# Mutating an antibody Fv against Tol-pal system-associated acyl-CoA thioesterase

The target is Tol-pal system-associated acyl-CoA thioesterase from Alphaproteobacteria.

Target sequence: MTSPPHVFPVTVYYEDTDMGGIVYHANYLKYIERARSAWVRDMGIDQNVLRDTEGLIFAVRRVEADYLGPARLDDALTVETSTLALTGARLVMAQKVLRGADVIFTAQVTVACLTLAGRPVKLPARLRTAL

Starting antibody Fv (HC, heavy chain; LC, light chain; numbered sequentially along each chain): VH: EVQLQESGPSLVKPSQTLSLTCSVTGDSFDIPDISWIRKFPGNKLEYMGYIDYDDNTYYHPSLKSRISITRDTSKNQHYLQLSSVTTEDTATYYCANDNLEYWGEGTLVTVSA VL: DIVLTQSPATLSVTPGDSVSLSCRASQSVEGMLHWYQQKSHESPRLLIKYVSRRESGIPSRFSGSGSGTDFTLSINSVETEDFGMYFCQQDLTRPDTFGGGTKLEIK

This is the structural model for those sequences.
Amino acid sequence: MTSPPHVFPVTVYYEDTDMGGIVYHANYLKYIERARSAWVRDMGIDQNVLRDTEGLIFAVRRVEADYLGPARLDDALTVETSTLALTGARLVMAQKVLRGADVIFTAQVTVACLTLAGRPVKLPARLRTAL
Amino acid sequence: EVQLQESGPSLVKPSQTLSLTCSVTGDSFDIPDISWIRKFPGNKLEYMGYIDYDDNTYYHPSLKSRISITRDTSKNQHYLQLSSVTTEDTATYYCANDNLEYWGEGTLVTVSA
Amino acid sequence: DIVLTQSPATLSVTPGDSVSLSCRASQSVEGMLHWYQQKSHESPRLLIKYVSRRESGIPSRFSGSGSGTDFTLSINSVETEDFGMYFCQQDLTRPDTFGGGTKLEIK
Repeated sequence: MTSPPHVFPVTVYYEDTDMGGIVYHANYLKYIERARSAWVRDMGIDQNVLRDTEGLIFAVRRVEADYLGPARLDDALTVETSTLALTGARLVMAQKVLRGADVIFTAQVTVACLTLAGRPVKLPARLRTAL
Repeated sequence: EVQLQESGPSLVKPSQTLSLTCSVTGDSFDIPDISWIRKFPGNKLEYMGYIDYDDNTYYHPSLKSRISITRDTSKNQHYLQLSSVTTEDTATYYCANDNLEYWGEGTLVTVSA
Repeated sequence: DIVLTQSPATLSVTPGDSVSLSCRASQSVEGMLHWYQQKSHESPRLLIKYVSRRESGIPSRFSGSGSGTDFTLSINSVETEDFGMYFCQQDLTRPDTFGGGTKLEIK
């Protein structure tokens, strides 16, 4: 039995679109960020608590993305997030944005954990065990 | 899928610097974070240190004054240097990925006069 | 450093016996406890990660249990290929540390 991906709904608003009436490419990165934040919260990790009590933050190290199709005002989109790789220091996520059954955007996102001084540390145990 | 292989001299004299190379191969185009571990005669394992993709290092405190871990991304190689060795540094040296899931075959280094 | 204490140091058994190997941590490792097998002239082989998650290709006769500071590797019906060294390891924080090992040998 494989774990299903995390699912996060997004509705396209007028502010997300460009002159051609489709979602401006940079806004896909915002959509997938909201999904990652929701996923981390659903695992029981409060990022404010992590920063304030442990001095740790997550940071995106790399995004590799493909833009496969357009989305328009009022489209109901779904962001799917799953684990591609996990080590003690890094999490690589596969993320897709779907319009209905159509995959319109994909990305691989690499995340690390840092101290507030910017030093890389191991990912929190809660994250490593949840995945 | 990731393969690791240690290489270097099998005999080093006391007070010299031990130098080892870890060659990384496989289907991945990303160079993994690499840890170094050694196994002493008597089966004790010691985590020595680590280097990540941004060249941040971690060194075990007992080795910090003598150890250097570096890498060359163009060659997919990682390097371990341990200075001022003594006979107590005789061990089998391994490189491994960050979560110690994939290990090299190990190389025995003997420190002897 | 988190100290891992393995017991017994040596366990002499006959093939077919079932055995339990103990690993005790000096403080909670929050489930970041893993088990390795090392046979003569081989590299360590990851058997079980996160206390109880058996790695792909590892026979079902191997299982792990425990929590907090006390952990157990169980081998149900030891086979001749299972003789060798067994290490526990924690990677909650650096440095990663290993137990002193348990040698499983033929009686």

Every structure and every binding effect described here is a computational prediction, not a laboratory measurement.

## HC p.Asp33Trp/p.Tyr50Leu

This double mutant is predicted to weaken binding greatly, so the starting design remains the template. In the template, HC Asp33, in CDR-H1, forms a salt bridge with target Arg90, while HC Tyr50 has no steady target contact. The mutant has no reliable modelled pose, so its new contacts cannot be read. A likely factor is charge: neutral Trp cannot pair with Arg90 as Asp does. The two mutations are not separated, however.

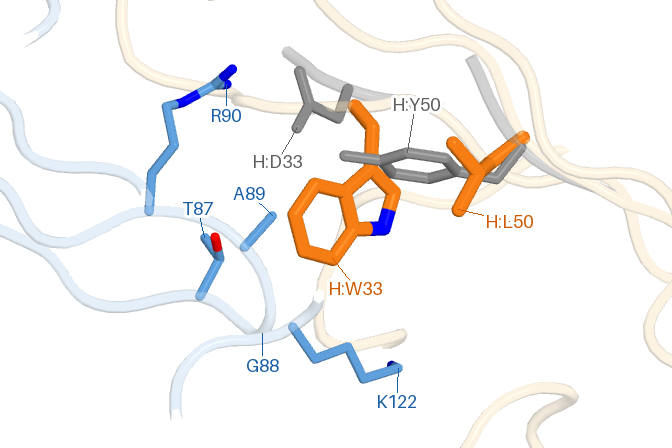
Close-up of HC p.Asp33Trp/p.Tyr50Leu laid onto the template's pose, with the old side chains gray, the new ones orange and target residues Thr87, Gly88, Ala89, Arg90 and Lys122 blue. These views use one predicted model apiece and draw its polar contacts as dashes; the text follows the consensus of the predictions, so the two can differ.

## LC p.Tyr50Gly/p.Arg53Lys

Binding is predicted to stay about the same with this pair, and the template is kept. Both residues sit in CDR-L2. Tyr50 only grazes target Arg128 and Thr129, and Gly50 loses even that. The Arg53 side chain hydrogen-bonds to the backbone of target Thr129 and Leu131, whereas Lys53 makes no steady contact. HC Asp98 gains a contact with target Ala89, which may partly compensate.

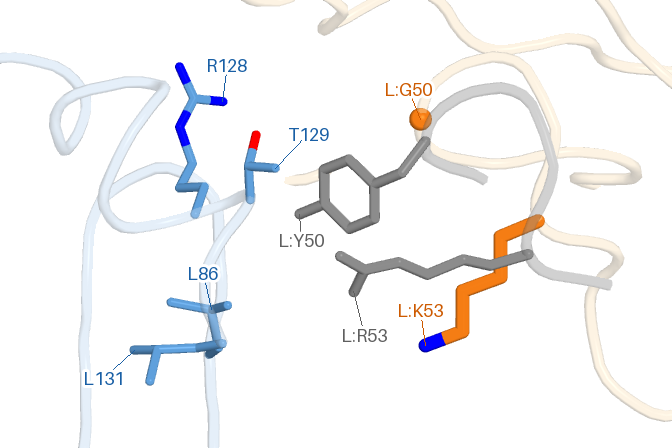
Close-up of LC p.Tyr50Gly/p.Arg53Lys with target residues Leu86, Arg128, Thr129 and Leu131.

## HC p.Tyr53Phe/p.Asp98Gln

Together these mutations are predicted to weaken binding greatly; the template does not change. Tyr53, in CDR-H2, lies against target Arg61 and Arg90. Asp98, in CDR-H3, hydrogen-bonds to target Thr87 and, through its side chain, to the backbone of Gly88 and Ala89. The mutant's pose is not trustworthy enough to show what replaces these contacts. Gln is longer than Asp and uncharged, so it may fit this hydrogen-bonding site poorly, but the pair leaves the blame undivided.

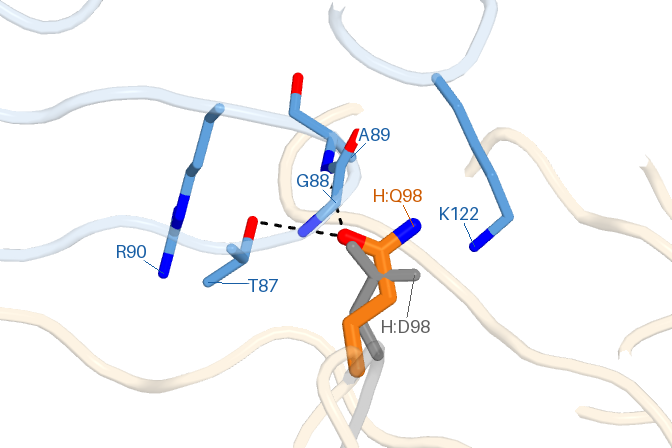
Close-up of HC p.Asp98Gln with target residues Thr87, Gly88, Ala89, Arg90 and Lys122.

## LC p.Leu92Trp/p.Thr93Trp

A large predicted loss of binding follows from this pair, and the template stands. In CDR-L3, Leu92 hydrogen-bonds to target Arg128 through its own backbone, and Thr93 lightly touches target Lys122. No dependable pose emerges for the mutant. Side-chain replacement does not remove a backbone group, so a plausible problem is crowding: two adjacent Trp residues may disturb the loop that positions it.

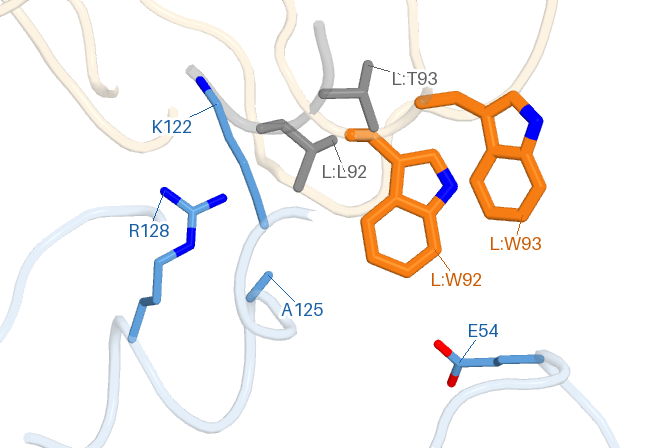
Close-up of LC p.Leu92Trp/p.Thr93Trp with target residues Glu54, Lys122, Ala125 and Arg128.

## HC p.Asn56Thr / LC p.Leu92Phe

This mutant, too, is predicted to weaken binding greatly, leaving the template in place. HC Asn56, in CDR-H2, rests against target Pro120; LC Leu92 supplies the backbone hydrogen bond to Arg128. Again the modelled pose is too uncertain to reveal the new contacts. The bulk of Phe in CDR-L3 may be a factor, although the HC mutation could contribute as well.

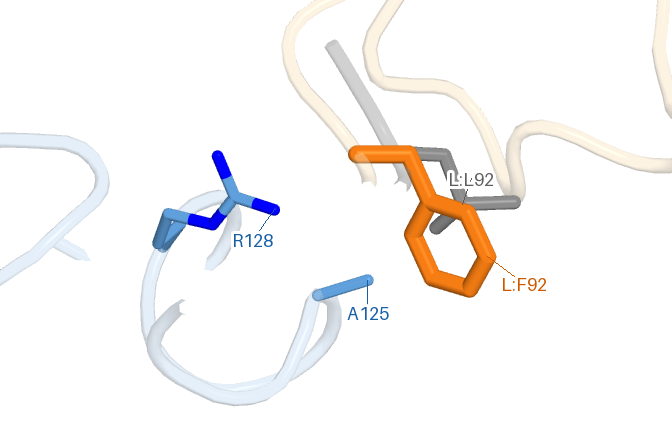
Close-up of LC p.Leu92Phe with target residues Ala125 and Arg128.

## HC p.Asp98Tyr

On its own, this mutation is predicted to weaken binding, and the template is retained. Tyr98 touches target Gly88 and Lys122 but loses all of Asp98's hydrogen bonds to Thr87, Gly88 and Ala89. HC Phe29 gains contact with target Ala85, while LC Leu92 loses its backbone hydrogen bond to Arg128. The likely reason is that a large aromatic ring is a poor substitute for a compact, hydrogen-bonding acid here.

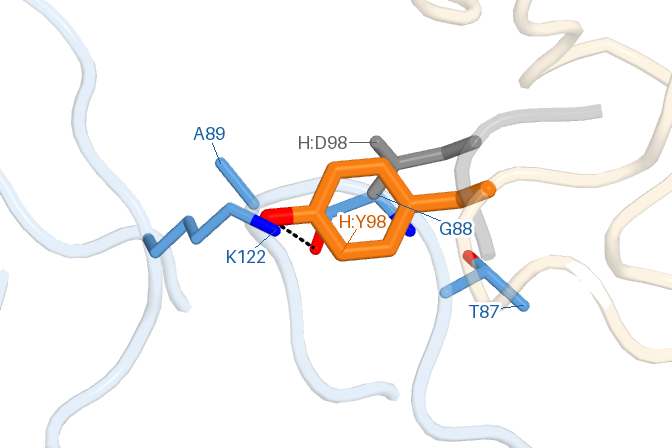
Close-up of HC p.Asp98Tyr with target residues Thr87, Gly88, Ala89 and Lys122.

## HC p.Asp54Tyr/p.Asp98Phe

The pair is predicted to weaken binding greatly, so the template carries on. Asp54, in CDR-H2, forms a salt bridge with target Arg61, and Asp98 holds its hydrogen bonds in CDR-H3. The mutant's contacts cannot be assigned with confidence. Replacing two small acids with two large rings may crowd the interface, though the result cannot be pinned on either one.

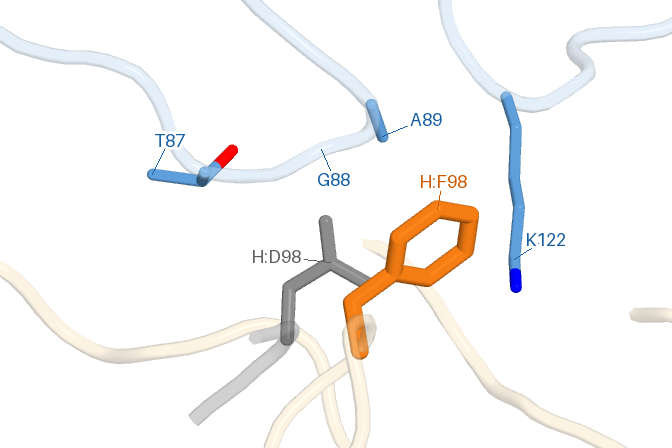
Close-up of HC p.Asp98Phe with target residues Thr87, Gly88, Ala89 and Lys122.

## HC p.Pro32Phe/p.Asp98Ser

Here predicted binding is roughly unchanged, and the template is kept. Phe32, in CDR-H1, touches target Arg90 only lightly, and Ser98 retains just a faint contact with Thr87. Nearby, HC Phe29 now reaches target Leu84 and Ala85 and forms a backbone hydrogen bond to Arg90. These gains may offset the lost Asp98 hydrogen bonds, so the result does not show that Ser98 alone would be tolerated.

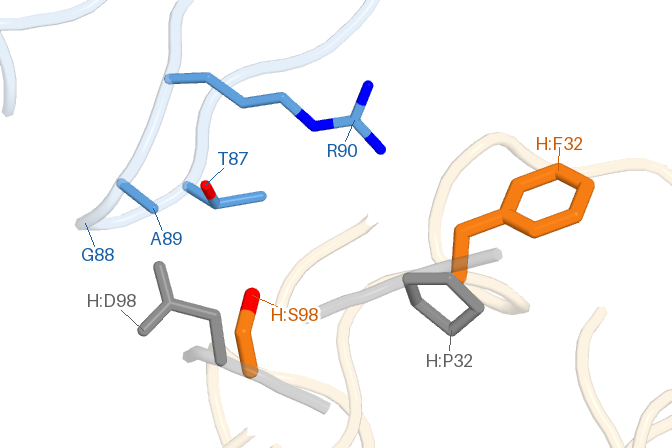
Close-up of HC p.Pro32Phe/p.Asp98Ser with target residues Thr87, Gly88, Ala89 and Arg90.

## HC p.Asn56Met

This mutation is predicted to make little difference to binding, and the template stays the same. Met56, like Asn56, sits against target Pro120. The unchanged contact fits the unchanged prediction: the site appears to accept a flexible, nonpolar side chain without clear benefit.

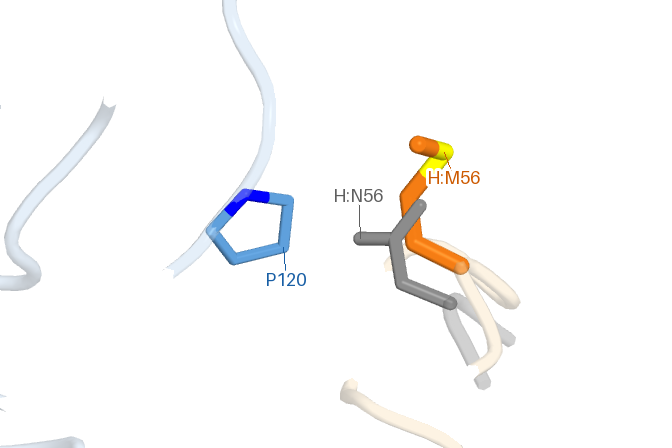
Close-up of HC p.Asn56Met with target residue Pro120.

## HC p.Asp54Glu / LC p.Arg94Thr

Combined, these mutations are predicted to weaken binding, and the template is not replaced. Glu54 keeps the salt bridge with target Arg61 and adds contact with it. In CDR-L3, Arg94 lies against target Lys122 despite their like charges; Thr94 relieves that repulsion but scarcely reaches Lys122. HC Asn56 also loses Pro120. Lost contact surface may outweigh the relieved repulsion, but the two mutations are not tested apart.

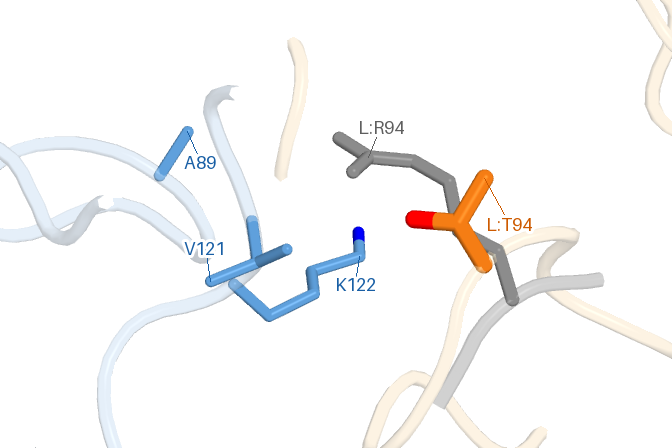
Close-up of LC p.Arg94Thr with target residues Ala89, Val121 and Lys122.

## LC p.Thr93Ser

Predicted binding holds about level, and so does the template. Ser93 makes the same slight contact with target Lys122 as Thr93. Ser keeps the hydroxyl and loses only a methyl group, a small change at a position that contributes little contact.

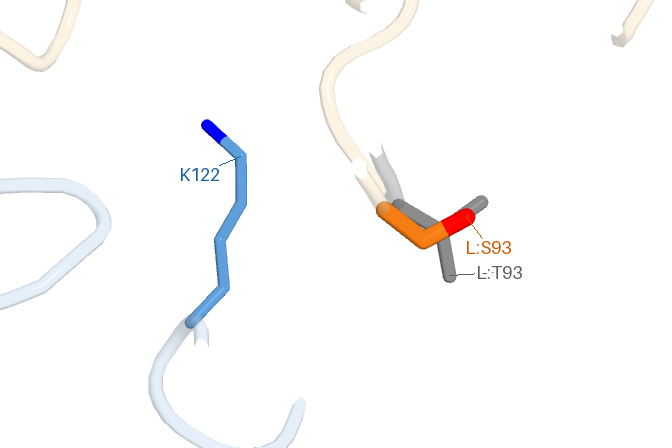
Close-up of LC p.Thr93Ser with target residue Lys122.

## HC p.Phe29Leu/p.Asn56Trp

This pair is predicted to strengthen binding, and the mutant becomes the new template. Position 29, in CDR-H1, has no steady target contact before or after. Trp56 keeps the contact with target Pro120, while HC Tyr53 loses Arg61. The broad aromatic surface of Trp plausibly suits a proline better than Asn does, but a share for Leu29 cannot be excluded.

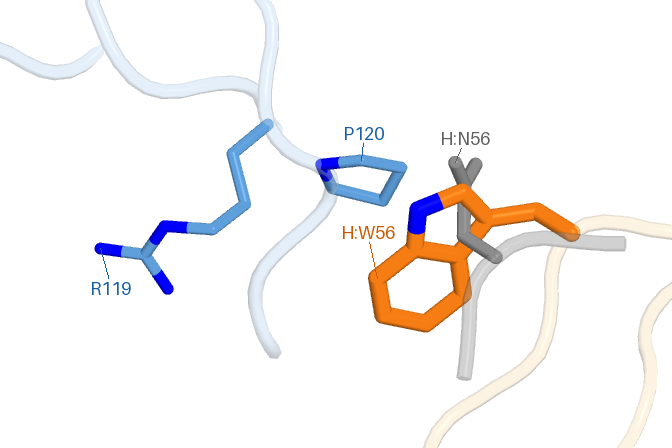
Close-up of HC p.Asn56Trp with target residues Arg119 and Pro120.

## HC p.Tyr50Ile/p.Asp54Val

Against the new template, binding is predicted to be about the same, so that template is kept. Ile50 loses a slight contact with target Ala89. Val54 gives up the salt bridge with Arg61 but still touches it, and HC Asp52 loses its salt bridge with Arg90. In return, Tyr53 regains Arg61, and Asp98 contacts Gly88 and forms a salt bridge with Lys122. These gains may balance the lost charge pairs.

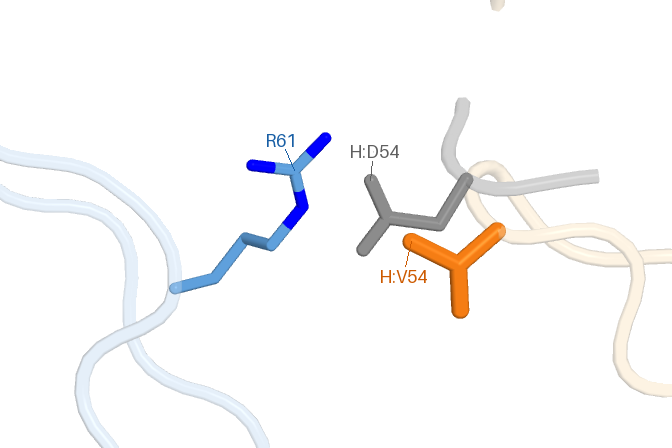
Close-up of HC p.Asp54Val with target residue Arg61.

## LC p.Met32Ile/p.Arg94Trp

The pair is predicted to strengthen binding, and this mutant takes over as the template. Ile32, in CDR-L1, keeps Met32's contacts with target Ala125 and Arg128. Trp94 replaces a like-charged neighbor of Lys122 with a neutral ring that touches Ala89, Val121 and Lys122. That wider contact is a reasonable explanation, even though HC Asp98 loses its hydrogen bond to the Gly88 backbone. Ile32's share remains unknown.

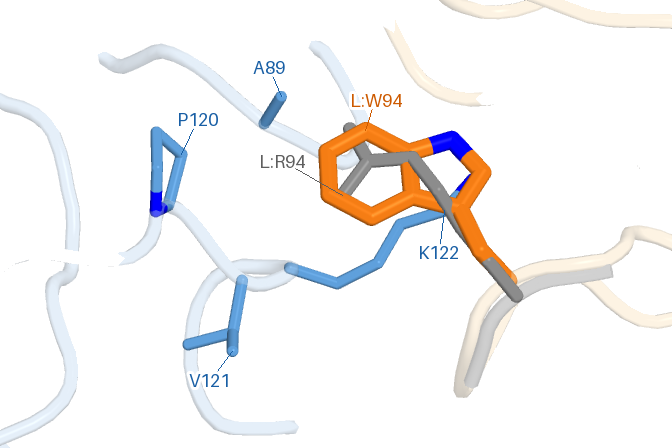
Close-up of LC p.Arg94Trp with target residues Ala89, Pro120, Val121 and Lys122.

## HC p.Asp52Asn

Alone, this mutation is predicted to strengthen binding, and the mutant becomes the template. Asp52, in CDR-H2, has no steady contact in the preceding template; Asn52 lightly touches target Pro120. Trp56 also gains Arg119, and Asp98 gains Ala89. The contacts suggest a modest local rearrangement, but do not fully explain why losing a negative charge near arginines should help.

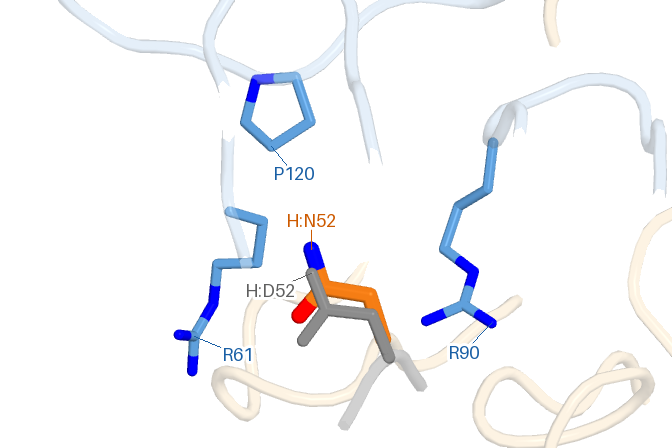
Close-up of HC p.Asp52Asn with target residues Arg61, Arg90 and Pro120.

## The final design

The last mutant is the overall best, with binding predicted to be far stronger than the starting design's. It carries HC p.Phe29Leu/p.Asp52Asn/p.Asn56Trp and LC p.Met32Ile/p.Arg94Trp.

Final design: VH: EVQLQESGPSLVKPSQTLSLTCSVTGDSLDIPDISWIRKFPGNKLEYMGYINYDDWTYYHPSLKSRISITRDTSKNQHYLQLSSVTTEDTATYYCANDNLEYWGEGTLVTVSA VL: DIVLTQSPATLSVTPGDSVSLSCRASQSVEGILHWYQQKSHESPRLLIKYVSRRESGIPSRFSGSGSGTDFTLSINSVETEDFGMYFCQQDLTWPDTFGGGTKLEIK

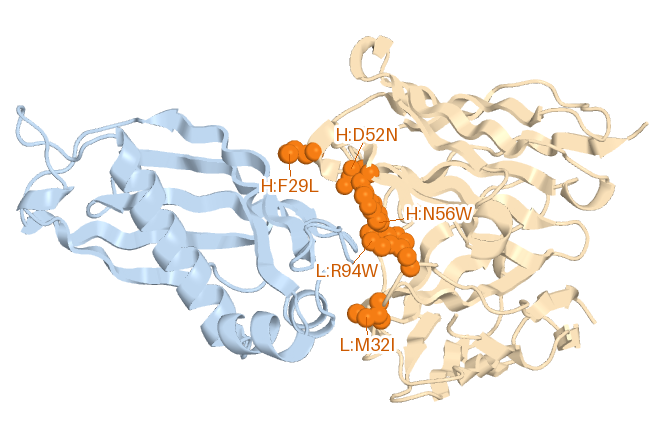
The whole final complex, with the target pale blue, the binder pale orange and the side chains that differ from the start shown as orange spheres.

## What this target wants from a binder

The predictions favor acids facing the target's basic residues. In the final model, HC Asp33 pairs with Arg90, HC Asp54 with Arg61, LC Asp91 with Arg128 and LC Asp96 with Lys122. The evidence for keeping them varies: Asp33 was replaced only alongside Tyr50, Asp54 tolerated Val alongside Ile50, and the two LC acids were never varied.

At HC 98, a compact acid that can hydrogen-bond around Thr87 to Ala89 is favored. Tyr is predicted to be worse by itself; Phe and Gln fared badly in pairs, while Ser held level only alongside Phe32.

Broad aromatic surface is favored at HC 56, against Pro120 and Arg119, and at LC 94, against Ala89, Val121 and Lys122. Both Trp residues arrived with a partner mutation, so their individual effects remain uncertain. At LC 32, a nonpolar side chain keeps contact with Ala125 and Arg128.

At HC 52, neutral Asn is favored over Asp in the later template. Bulky aromatics at LC 92 are best avoided, as is Trp at LC 93, though each was tested only in combination. Finally, LC Arg53's hydrogen bonds look less critical than their number suggests, since losing them along with Tyr50 barely changes the prediction.